User: The most distinctive residue at this site is a glutamate near the end of a helix, just before an asparagine, a phenylalanine and two glycines. The target is a GYD domain-containing protein from Chloroflexota, and the binder is a nanobody.
Target sequence: MAQYLWQSSLTSAAWKGIMSGDQSAISGELGSTAENFGGSVLHSWVAFGENDFIALVEMPSNENMAAFVLAMTVNGFYSQGKTTVLLSTDESGGALDQAAAYHNLG
Starting binder sequence: QVQLVESGGGLVQAGGSLRLSCAASGFTLSSGVLHWYRQAPGKEREWVAAINLKTGNTHYADSVKGRFTISRDNAKNTVYLQMNSLKPEDTAVYYCNVRESLPGGDTLEYWGQGTQVTVSS

Predicted structure:
């Protein structure tokens, strides 16, 4: 499994639905859509800043994560999505070792 | 009391096979995703495979694809991991995990205690 930070904005339609108590305008499907692609939403937040919504997502592959993002984009409740691939401690350590070796650091 | 219990681990020679079981009690394996993870000594926990409990769709890590297969027996409320062509690198404690997303963004998560698999060369 790989982890991803997904950051997006909620559309007018999503905000209107949330404010009126309409559950269909909120992505109650966020978790079930992730499960459809073999993953999970580990955490989510409403945020104040450039993005309105942030989720920590776990997926089997980049392809599965891309499918999840496309599915969520089509729903019409999210826009301006950004996906950041997160590295484990082992992956980041391995990358640092390779870069250090390239520069004869070490 | 909700529990996941793994079983079927043991010692096997390279090239051999084992079948792990993950049995649930206190709830039914009917929705969410069941995962298999493994952890070798001194290493981070590694994802192995998953099954969507509603659809039956399966996913595998590249390192086990073609060698490991998930199946289930709904009557026994149990998911299986068939491990063929075992390698010394497959030596680890194997854990099952169930995650289910709830309305409103919360997640239920359960872990088993793990079962040891040792593959000798």
């Amino acid at each position: 499994m790989a982890q991803y930070l997904w950051q997006s904005s909620l559309t007018s339609a999503a905000w209107k639905g949330i404010m009126s108590g309409d559950q269909s305008a909120i992505s109650g499907e966020l978790g079930s859509t992730a499960e459809n692609f073999g993953g999970s939403v580990l955490h989510s937040w409403v945020a104040f800043g450039e993005n309105d919504f942030i989720a920590l997502v776990e997926m089997p592959s980049n392809e599965n994560m891309a499918a999840f993002v496309l599915a969520m984009t089509v729903n019409g409740f999210y826009s301006q999505g950004k996906t950041t691939v997160l590295l484990s401690t082992d992956e980041s350590g391995g990358a640092l070792d390779q870069a250090a070796a390239y520069h004869n650091l070490g | 009391q909700v529990q996941l219990v793994e079983s079927g681990g043991g010692l096997v020679q390279a090239g051999g096979s084992l079948r792990l079981s993950c049995a649930a009690s206190g709830f039914t394996l009917s929705s969410g995703v069941l995962h298999w993870y493994r952890q070798a000594p001194g290493k981070e926990r590694e994802w192995v495979a998953a099954i969507n409990l509603k659809t039956g769709n399966t996913h595998y890590a590249d390192s086990v694809k073609g060698r490991f297969t998930i199946s289930r027996d709904n009557a026994k409320n149990t998911v299986y991991l068939q491990m063929n062509s075992l390698k010394p690198e497959d030596t680890a404690v194997y854990y099952c995990n169930v995650r289910e997303s709830l309305p409103g963004g919360d997640t239920l998560e359960y872990w088993g205690q793990g079962t040891q698999v040792t593959v000798s060369s």
How does the starting binder meet that glutamate?

Expert: Numbering each chain sequentially, the glutamate is target E35. In the model, binder S101, in CDR3, hydrogen-bonds to it through both backbone and side chain and packs against target G31. Binder N52, in CDR2, hydrogen-bonds to E35's backbone, and V33, in CDR1, rests against E35. Nearby, binder R99 forms a salt bridge with target E58, W47 packs on target M1 and P60, and H59 on target G38 and P60. One blemish is binder E44, which sits close to target D90, so two negative charges face each other. All of this, contacts and verdicts on binding alike, comes from predicted structures; nothing has been measured, and whether any of these designs really binds is unknown.

User: Start with N52S in CDR2. Does the variant still hold onto the target as well as before?

Expert: Yes, and better, by prediction, so it becomes the parent. N52 makes one hydrogen bond to the backbone of E35; S52 makes them to the backbones of E35, N36 and G38, and also packs on N36. A small hydroxyl side chain probably suits this tight, polar stretch.

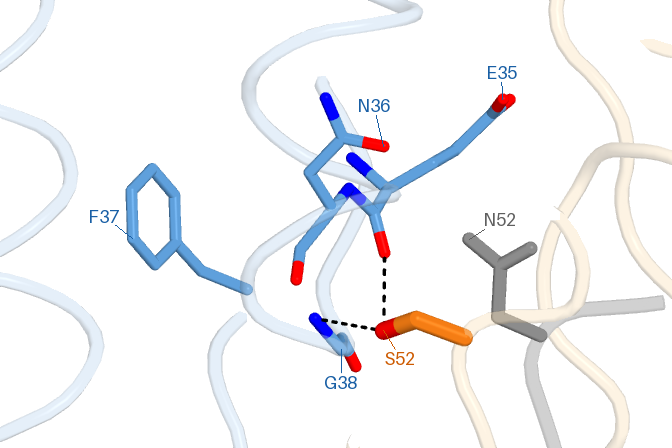
N52S beside target residues E35, N36, F37 and G38, with the old side chain gray, the new one orange and the target blue. Throughout, dashed lines are the polar contacts of just the one model drawn; the text counts only contacts that most of the models share.

User: Now S52E+H59F, both in CDR2. Is the variant predicted to strengthen or weaken binding?

Expert: Predicted to weaken it, so the parent stays. E52 gives up S52's hydrogen bonds and merely packs on E35, another negative charge, which is a likely cost. F59 keeps H59's contacts with target F37, G38 and P60 and adds N64. The mutations come together, so neither can be blamed with certainty.

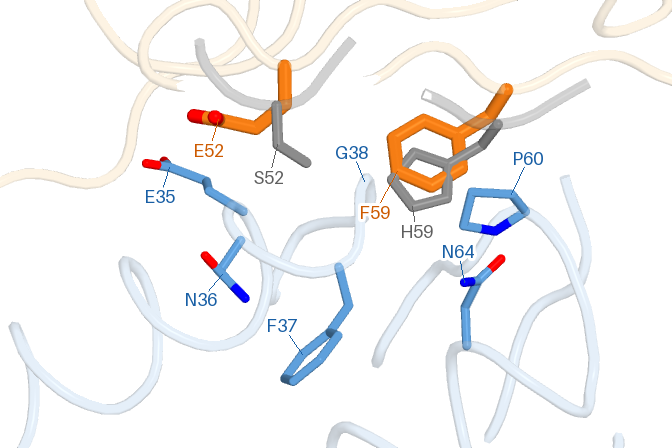
S52E and H59F, with target residues E35, N36, F37, G38, P60 and N64.

User: I'm tempted to drop H59N+R99Y from the panel. Would that mean missing a better binder?

Expert: No, drop it; predicted binding falls sharply, and the parent is unchanged. The model finds no placement it trusts, so there are no new contacts to read. What is at stake is H59's packing on F37, G38 and P60 and R99's salt bridge with E58. Tyrosine has no positive charge to replace that bridge, but the pair doesn't show which change matters more.

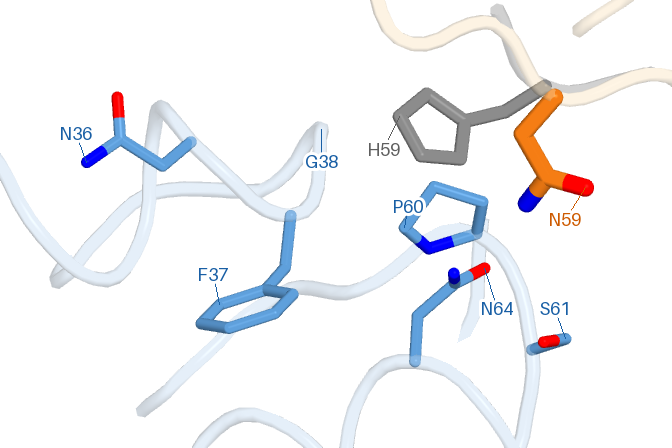
H59N laid onto the earlier design's pose, near target residues N36, F37, G38, P60, S61 and N64.

User: Should S101E, in CDR3, be avoided?

Expert: Yes, predicted binding drops a long way, and the parent stands. S101 is the serine that bonds to E35 and packs on G31. With glutamate there, the binder can't be placed confidently. A negative side chain facing E35 probably repels it.

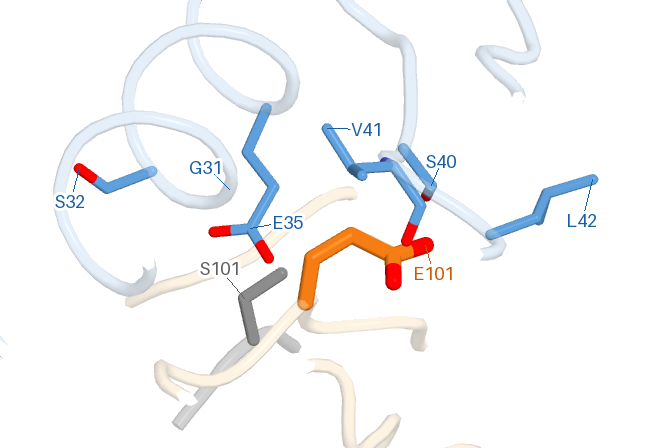
S101E laid onto the earlier design's pose, near target residues G31, S32, E35, S40, V41 and L42.

User: G104R, also in CDR3: does the binder attach better than before?

Expert: No, about as before, according to the prediction, so the parent is kept. G104 only grazes target S24, while R104 packs on it, and R99 gains a hydrogen bond to target S40. These extra contacts bring no clear predicted benefit, and the contacts don't say why.

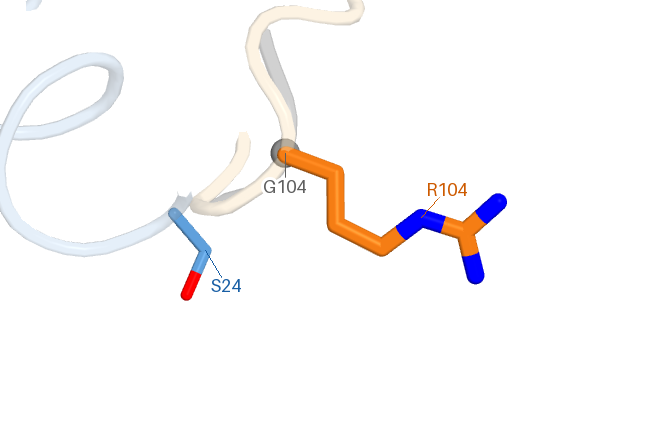
G104R beside target residue S24.

User: Back to S101, this time S101G. Does the variant hold on as well?

Expert: No, it is expected to hold on less well, and the parent remains. G101 keeps the backbone hydrogen bond to E35 but loses the side-chain one, along with the packing on G31. Binder T55 also loses its contact with N36. Glycine has no hydroxyl to offer, which probably explains part of the decline.

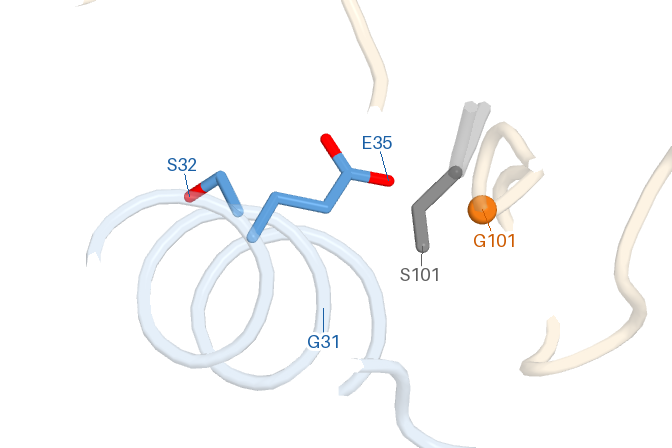
S101G beside target residues G31, S32 and E35.

User: And G104I? Stronger or weaker?

Expert: Weaker, by prediction, so the parent doesn't change. I104 packs on target S27, a greasy side chain against a polar one, which is probably a poor match. Elsewhere N57 gains a hydrogen bond to N36, and R99 packs on S40 and L42, but S52 loses its bond to G38's backbone and S101 its side-chain bond to E35.

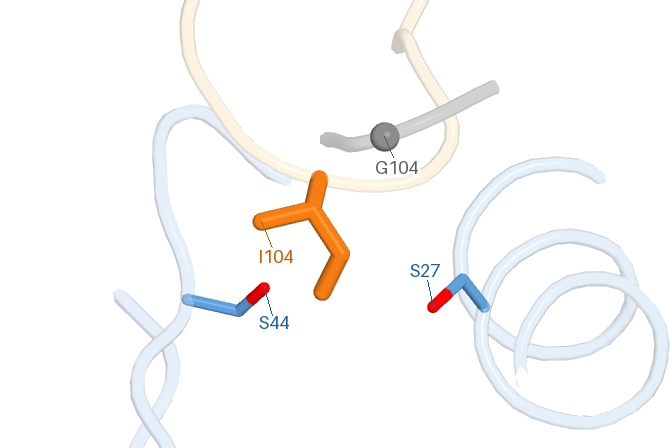
G104I in its new pose with the old binder laid over it, near target residues S27 and S44.

User: G32R puts a positive charge in CDR1 near E35. If I drop it, do I lose a better binder?

Expert: No, drop it; predicted binding is far worse, and the parent holds its place. G32 only brushes E35, and the arginine variant has no reliable pose. Opposite charges should attract, so charge doesn't account for this. The added bulk may be what the site can't accommodate.

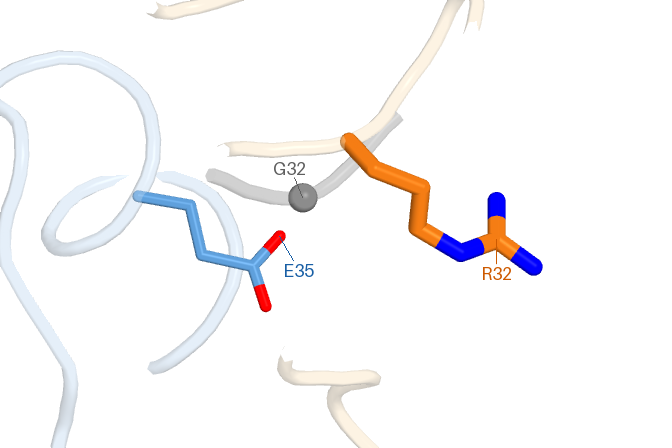
G32R beside target residue E35.

User: Should R99S+S101G be avoided?

Expert: Yes, the predicted loss is large, and the parent carries on. R99S removes the positive charge that pairs with E58, and S101G removes the hydroxyl that reaches E35. The pose is too uncertain to show what replaces them. S101G alone is predicted to be worse, but less severely, so R99S probably adds to the damage.

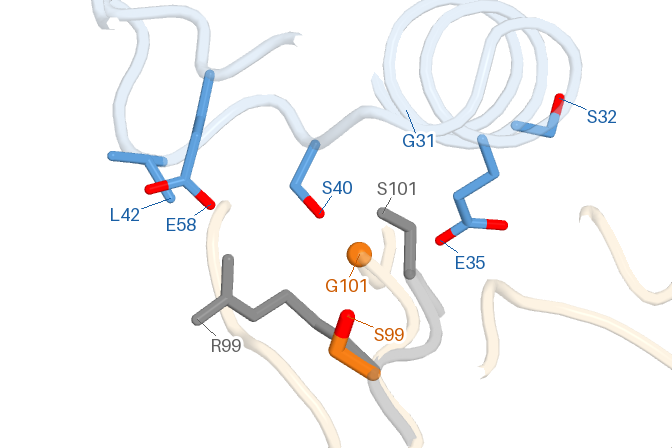
R99S and S101G laid onto the earlier design's pose, near target residues G31, S32, E35, S40, L42 and E58.

User: Perhaps lysine works where arginine is bulky. With G32K, does the binder attach better?

Expert: No, much less well, the model predicts, and the parent is retained. Again the complex can't be placed with confidence. Lysine is also long and positive, so the result fits the idea that bulk at position 32 is the problem, though no contacts prove it.

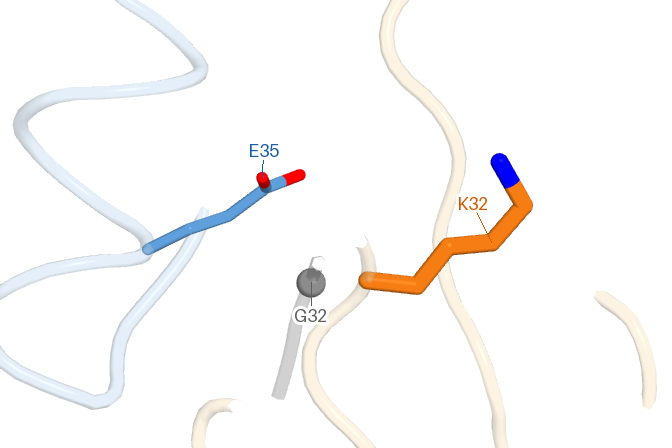
G32K beside target residue E35.

User: S52D+L102Y, then. Does it still hold on as well?

Expert: No, it is predicted to hold on far less well, so the parent is untouched. D52 replaces the serine that bonds to the backbones of E35, N36 and G38, and its negative charge near E35 is a likely liability. L102, in CDR3, has no steady target contact. No trustworthy pose emerges, and the two mutations aren't separated.

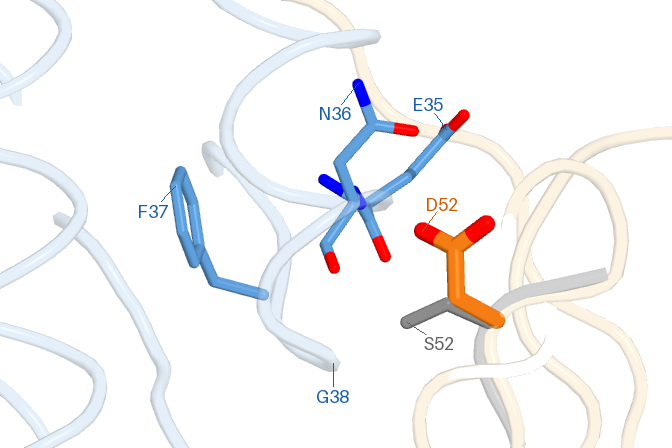
S52D laid onto the earlier design's pose, near target residues E35, N36, F37 and G38.

User: Is R99Y+G104R predicted to strengthen or weaken binding?

Expert: To weaken it greatly; the parent stays in place. G104R alone is roughly neutral, so suspicion falls on R99Y, which gives up the charge that pairs with E58. Still, the model offers no dependable pose to confirm it.

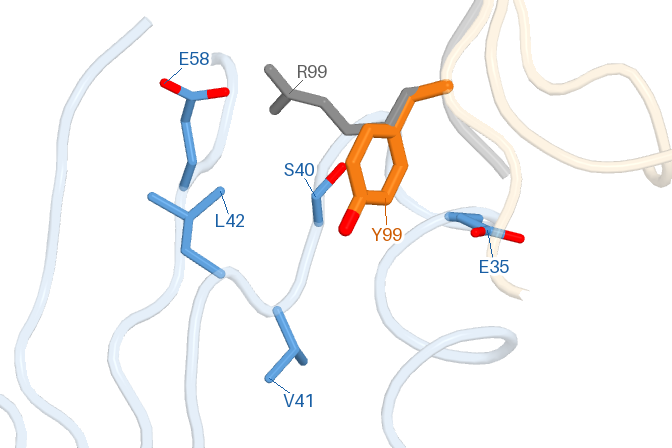
R99Y laid onto the earlier design's pose, near target residues E35, S40, V41, L42 and E58.

User: I could leave out L34M, in CDR1. Would I miss a better binder?

Expert: No, predicted binding is about the same, and the parent is kept. Neither L34 nor M34 has a steady contact with the target, and both are uncharged and hydrophobic, so little change is unsurprising.

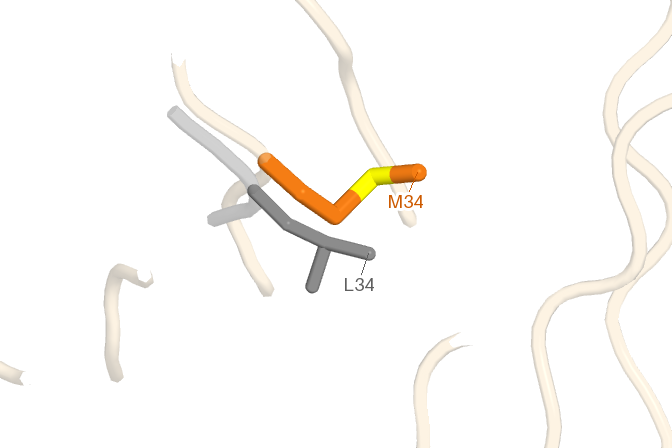
L34M, with no target residue close enough to be drawn.

User: Should S52G be avoided?

Expert: Yes, predicted binding drops heavily, and the parent remains as it was. Glycine has no side chain to make S52's hydrogen bonds to the backbones of E35, N36 and G38. That loss is the likely reason, though the variant's own pose is unreliable.

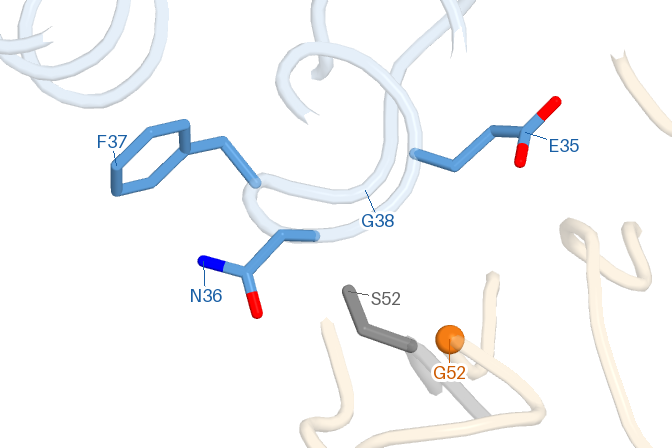
S52G beside target residues E35, N36, F37 and G38.

User: Aspartate is shorter than glutamate. Does S101D attach better than the parent?

Expert: No, far less well, by prediction, so the parent is still the one to beat. The model has no confidence in its placement. As with S101E, a negative charge replaces the serine next to E35, and repulsion is the likely reason; a shorter acid doesn't rescue it.

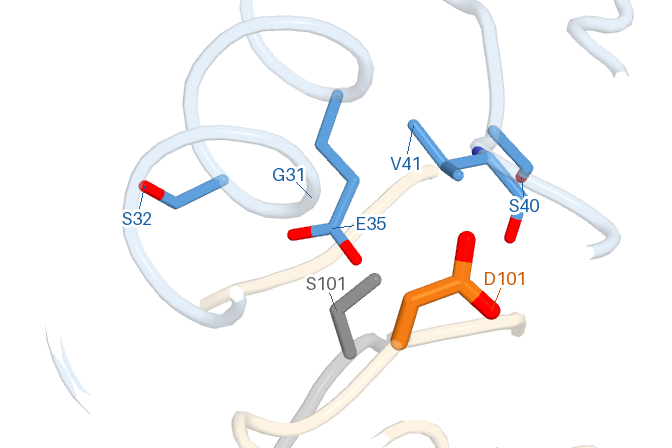
S101D laid onto the earlier design's pose, near target residues G31, S32, E35, S40 and V41.

User: A50T is in CDR2, where A50 has no steady target contact. Does the variant hold on as well?

Expert: Yes, and better, the model predicts, so it becomes the new parent. T50 packs on G38, and its modest extra size probably fills space there. There are costs: H35 loses M1, and H59 loses F37 and G38, keeping only P60.

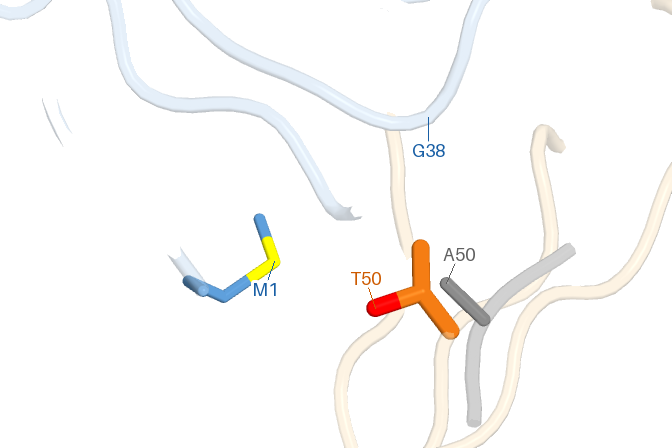
A50T beside target residues M1 and G38.

User: Then does going larger, with T50F, strengthen or weaken binding?

Expert: It is predicted to weaken it badly, and the A50T parent stays. F50 packs on F37, G38 and P60, more than T50 does, but the whole pose shifts. W47 loses M1, and S52 loses its bonds to the backbones of E35 and N36. The ring is probably too big for this spot.

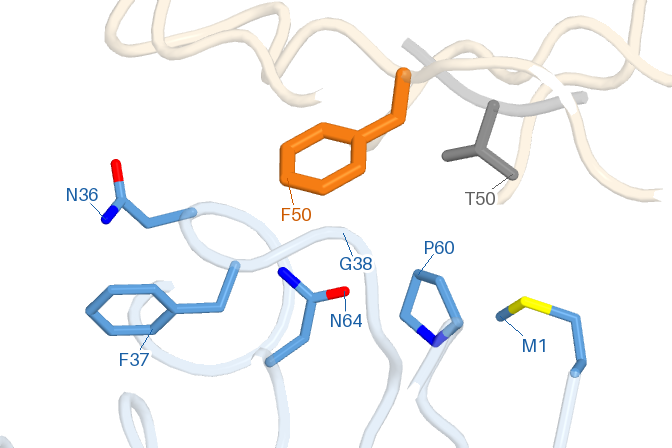
T50F beside target residues M1, N36, F37, G38, P60 and N64.

User: H59F+T107I pairs a CDR2 mutation with one in CDR3. Should I drop it, or would I miss a better binder?

Expert: Keep it; it is predicted to bind better and becomes the parent. F59 packs on F37, G38, P60 and N64, where H59 has only P60, and an aromatic ring probably suits F37. I107 just grazes S40, V41 and L42. The R99–E58 salt bridge appears in this pose, and N57 bonds to N36's backbone, while S52 keeps only its bond to E35's backbone. The credit can't be divided between the two mutations.

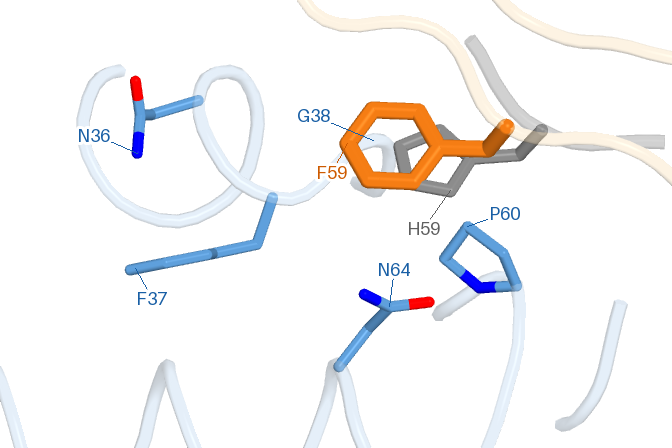
H59F beside target residues N36, F37, G38, P60 and N64.

User: Should S30N+E100R be avoided?

Expert: Not necessarily; it is predicted to be neutral, so the parent isn't replaced. Position 30, in CDR1, has no steady target contact with either residue. In CDR3, R100 only skims E35, just as E100 does, so the reversed charge has little to act on. S52 and T55 pack on N36 and I107 on L42, but H35 loses M1.

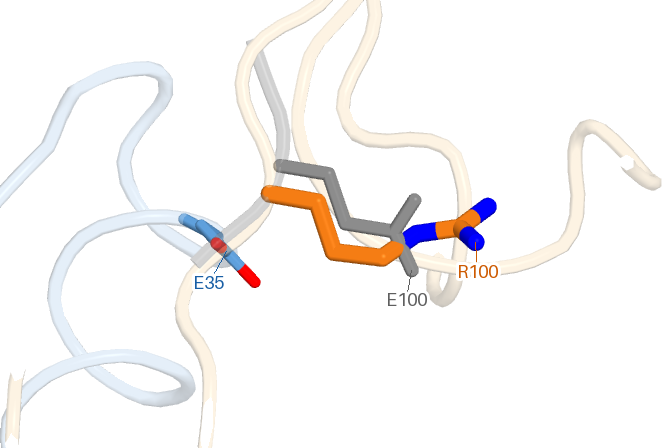
E100R beside target residue E35.

User: So which design comes out best overall?

Expert: The one carrying N52S, A50T, H59F and T107I. It is predicted to be far better than the starting binder, though the model is only moderately confident in its interface.
Best design: QVQLVESGGGLVQAGGSLRLSCAASGFTLSSGVLHWYRQAPGKEREWVATISLKTGNTFYADSVKGRFTISRDNAKNTVYLQMNSLKPEDTAVYYCNVRESLPGGDILEYWGQGTQVTVSS

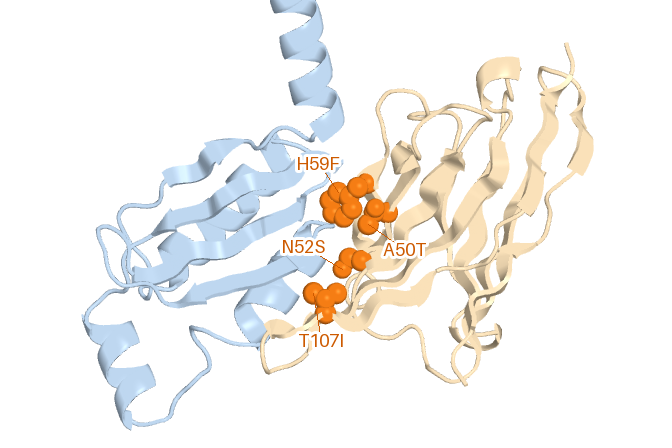
The whole final complex, target pale blue and binder pale orange, with the side chains that differ from the start as orange spheres.

User: What does this target want from a binder?

Expert: The predictions favor small hydroxyl side chains around E35. At position 101, serine beats glycine, and both acids fare far worse. At 52, serine beats asparagine and glycine, and the variants with an acid there also decline, though each carries a second mutation. Position 50 favors threonine over alanine but not phenylalanine. At 59, an aromatic ring that packs on F37, G38, P60 and N64 looks promising, but H59F is only tried alongside other mutations, once in a weaker variant and once in a better one.

Keep R99 positive opposite E58: every variant that replaces it does much worse, though always with a partner mutation. Keep position 32 as glycine rather than a long, positive side chain. Position 104 tolerates arginine but not isoleucine. Avoid adding negative charge beside E35, and don't judge a mutation by its contact count: T50F touches more of the target and is still predicted to bind far worse. The E44–D90 clash of like charges remains in the best design, and no variant here tests a change to it.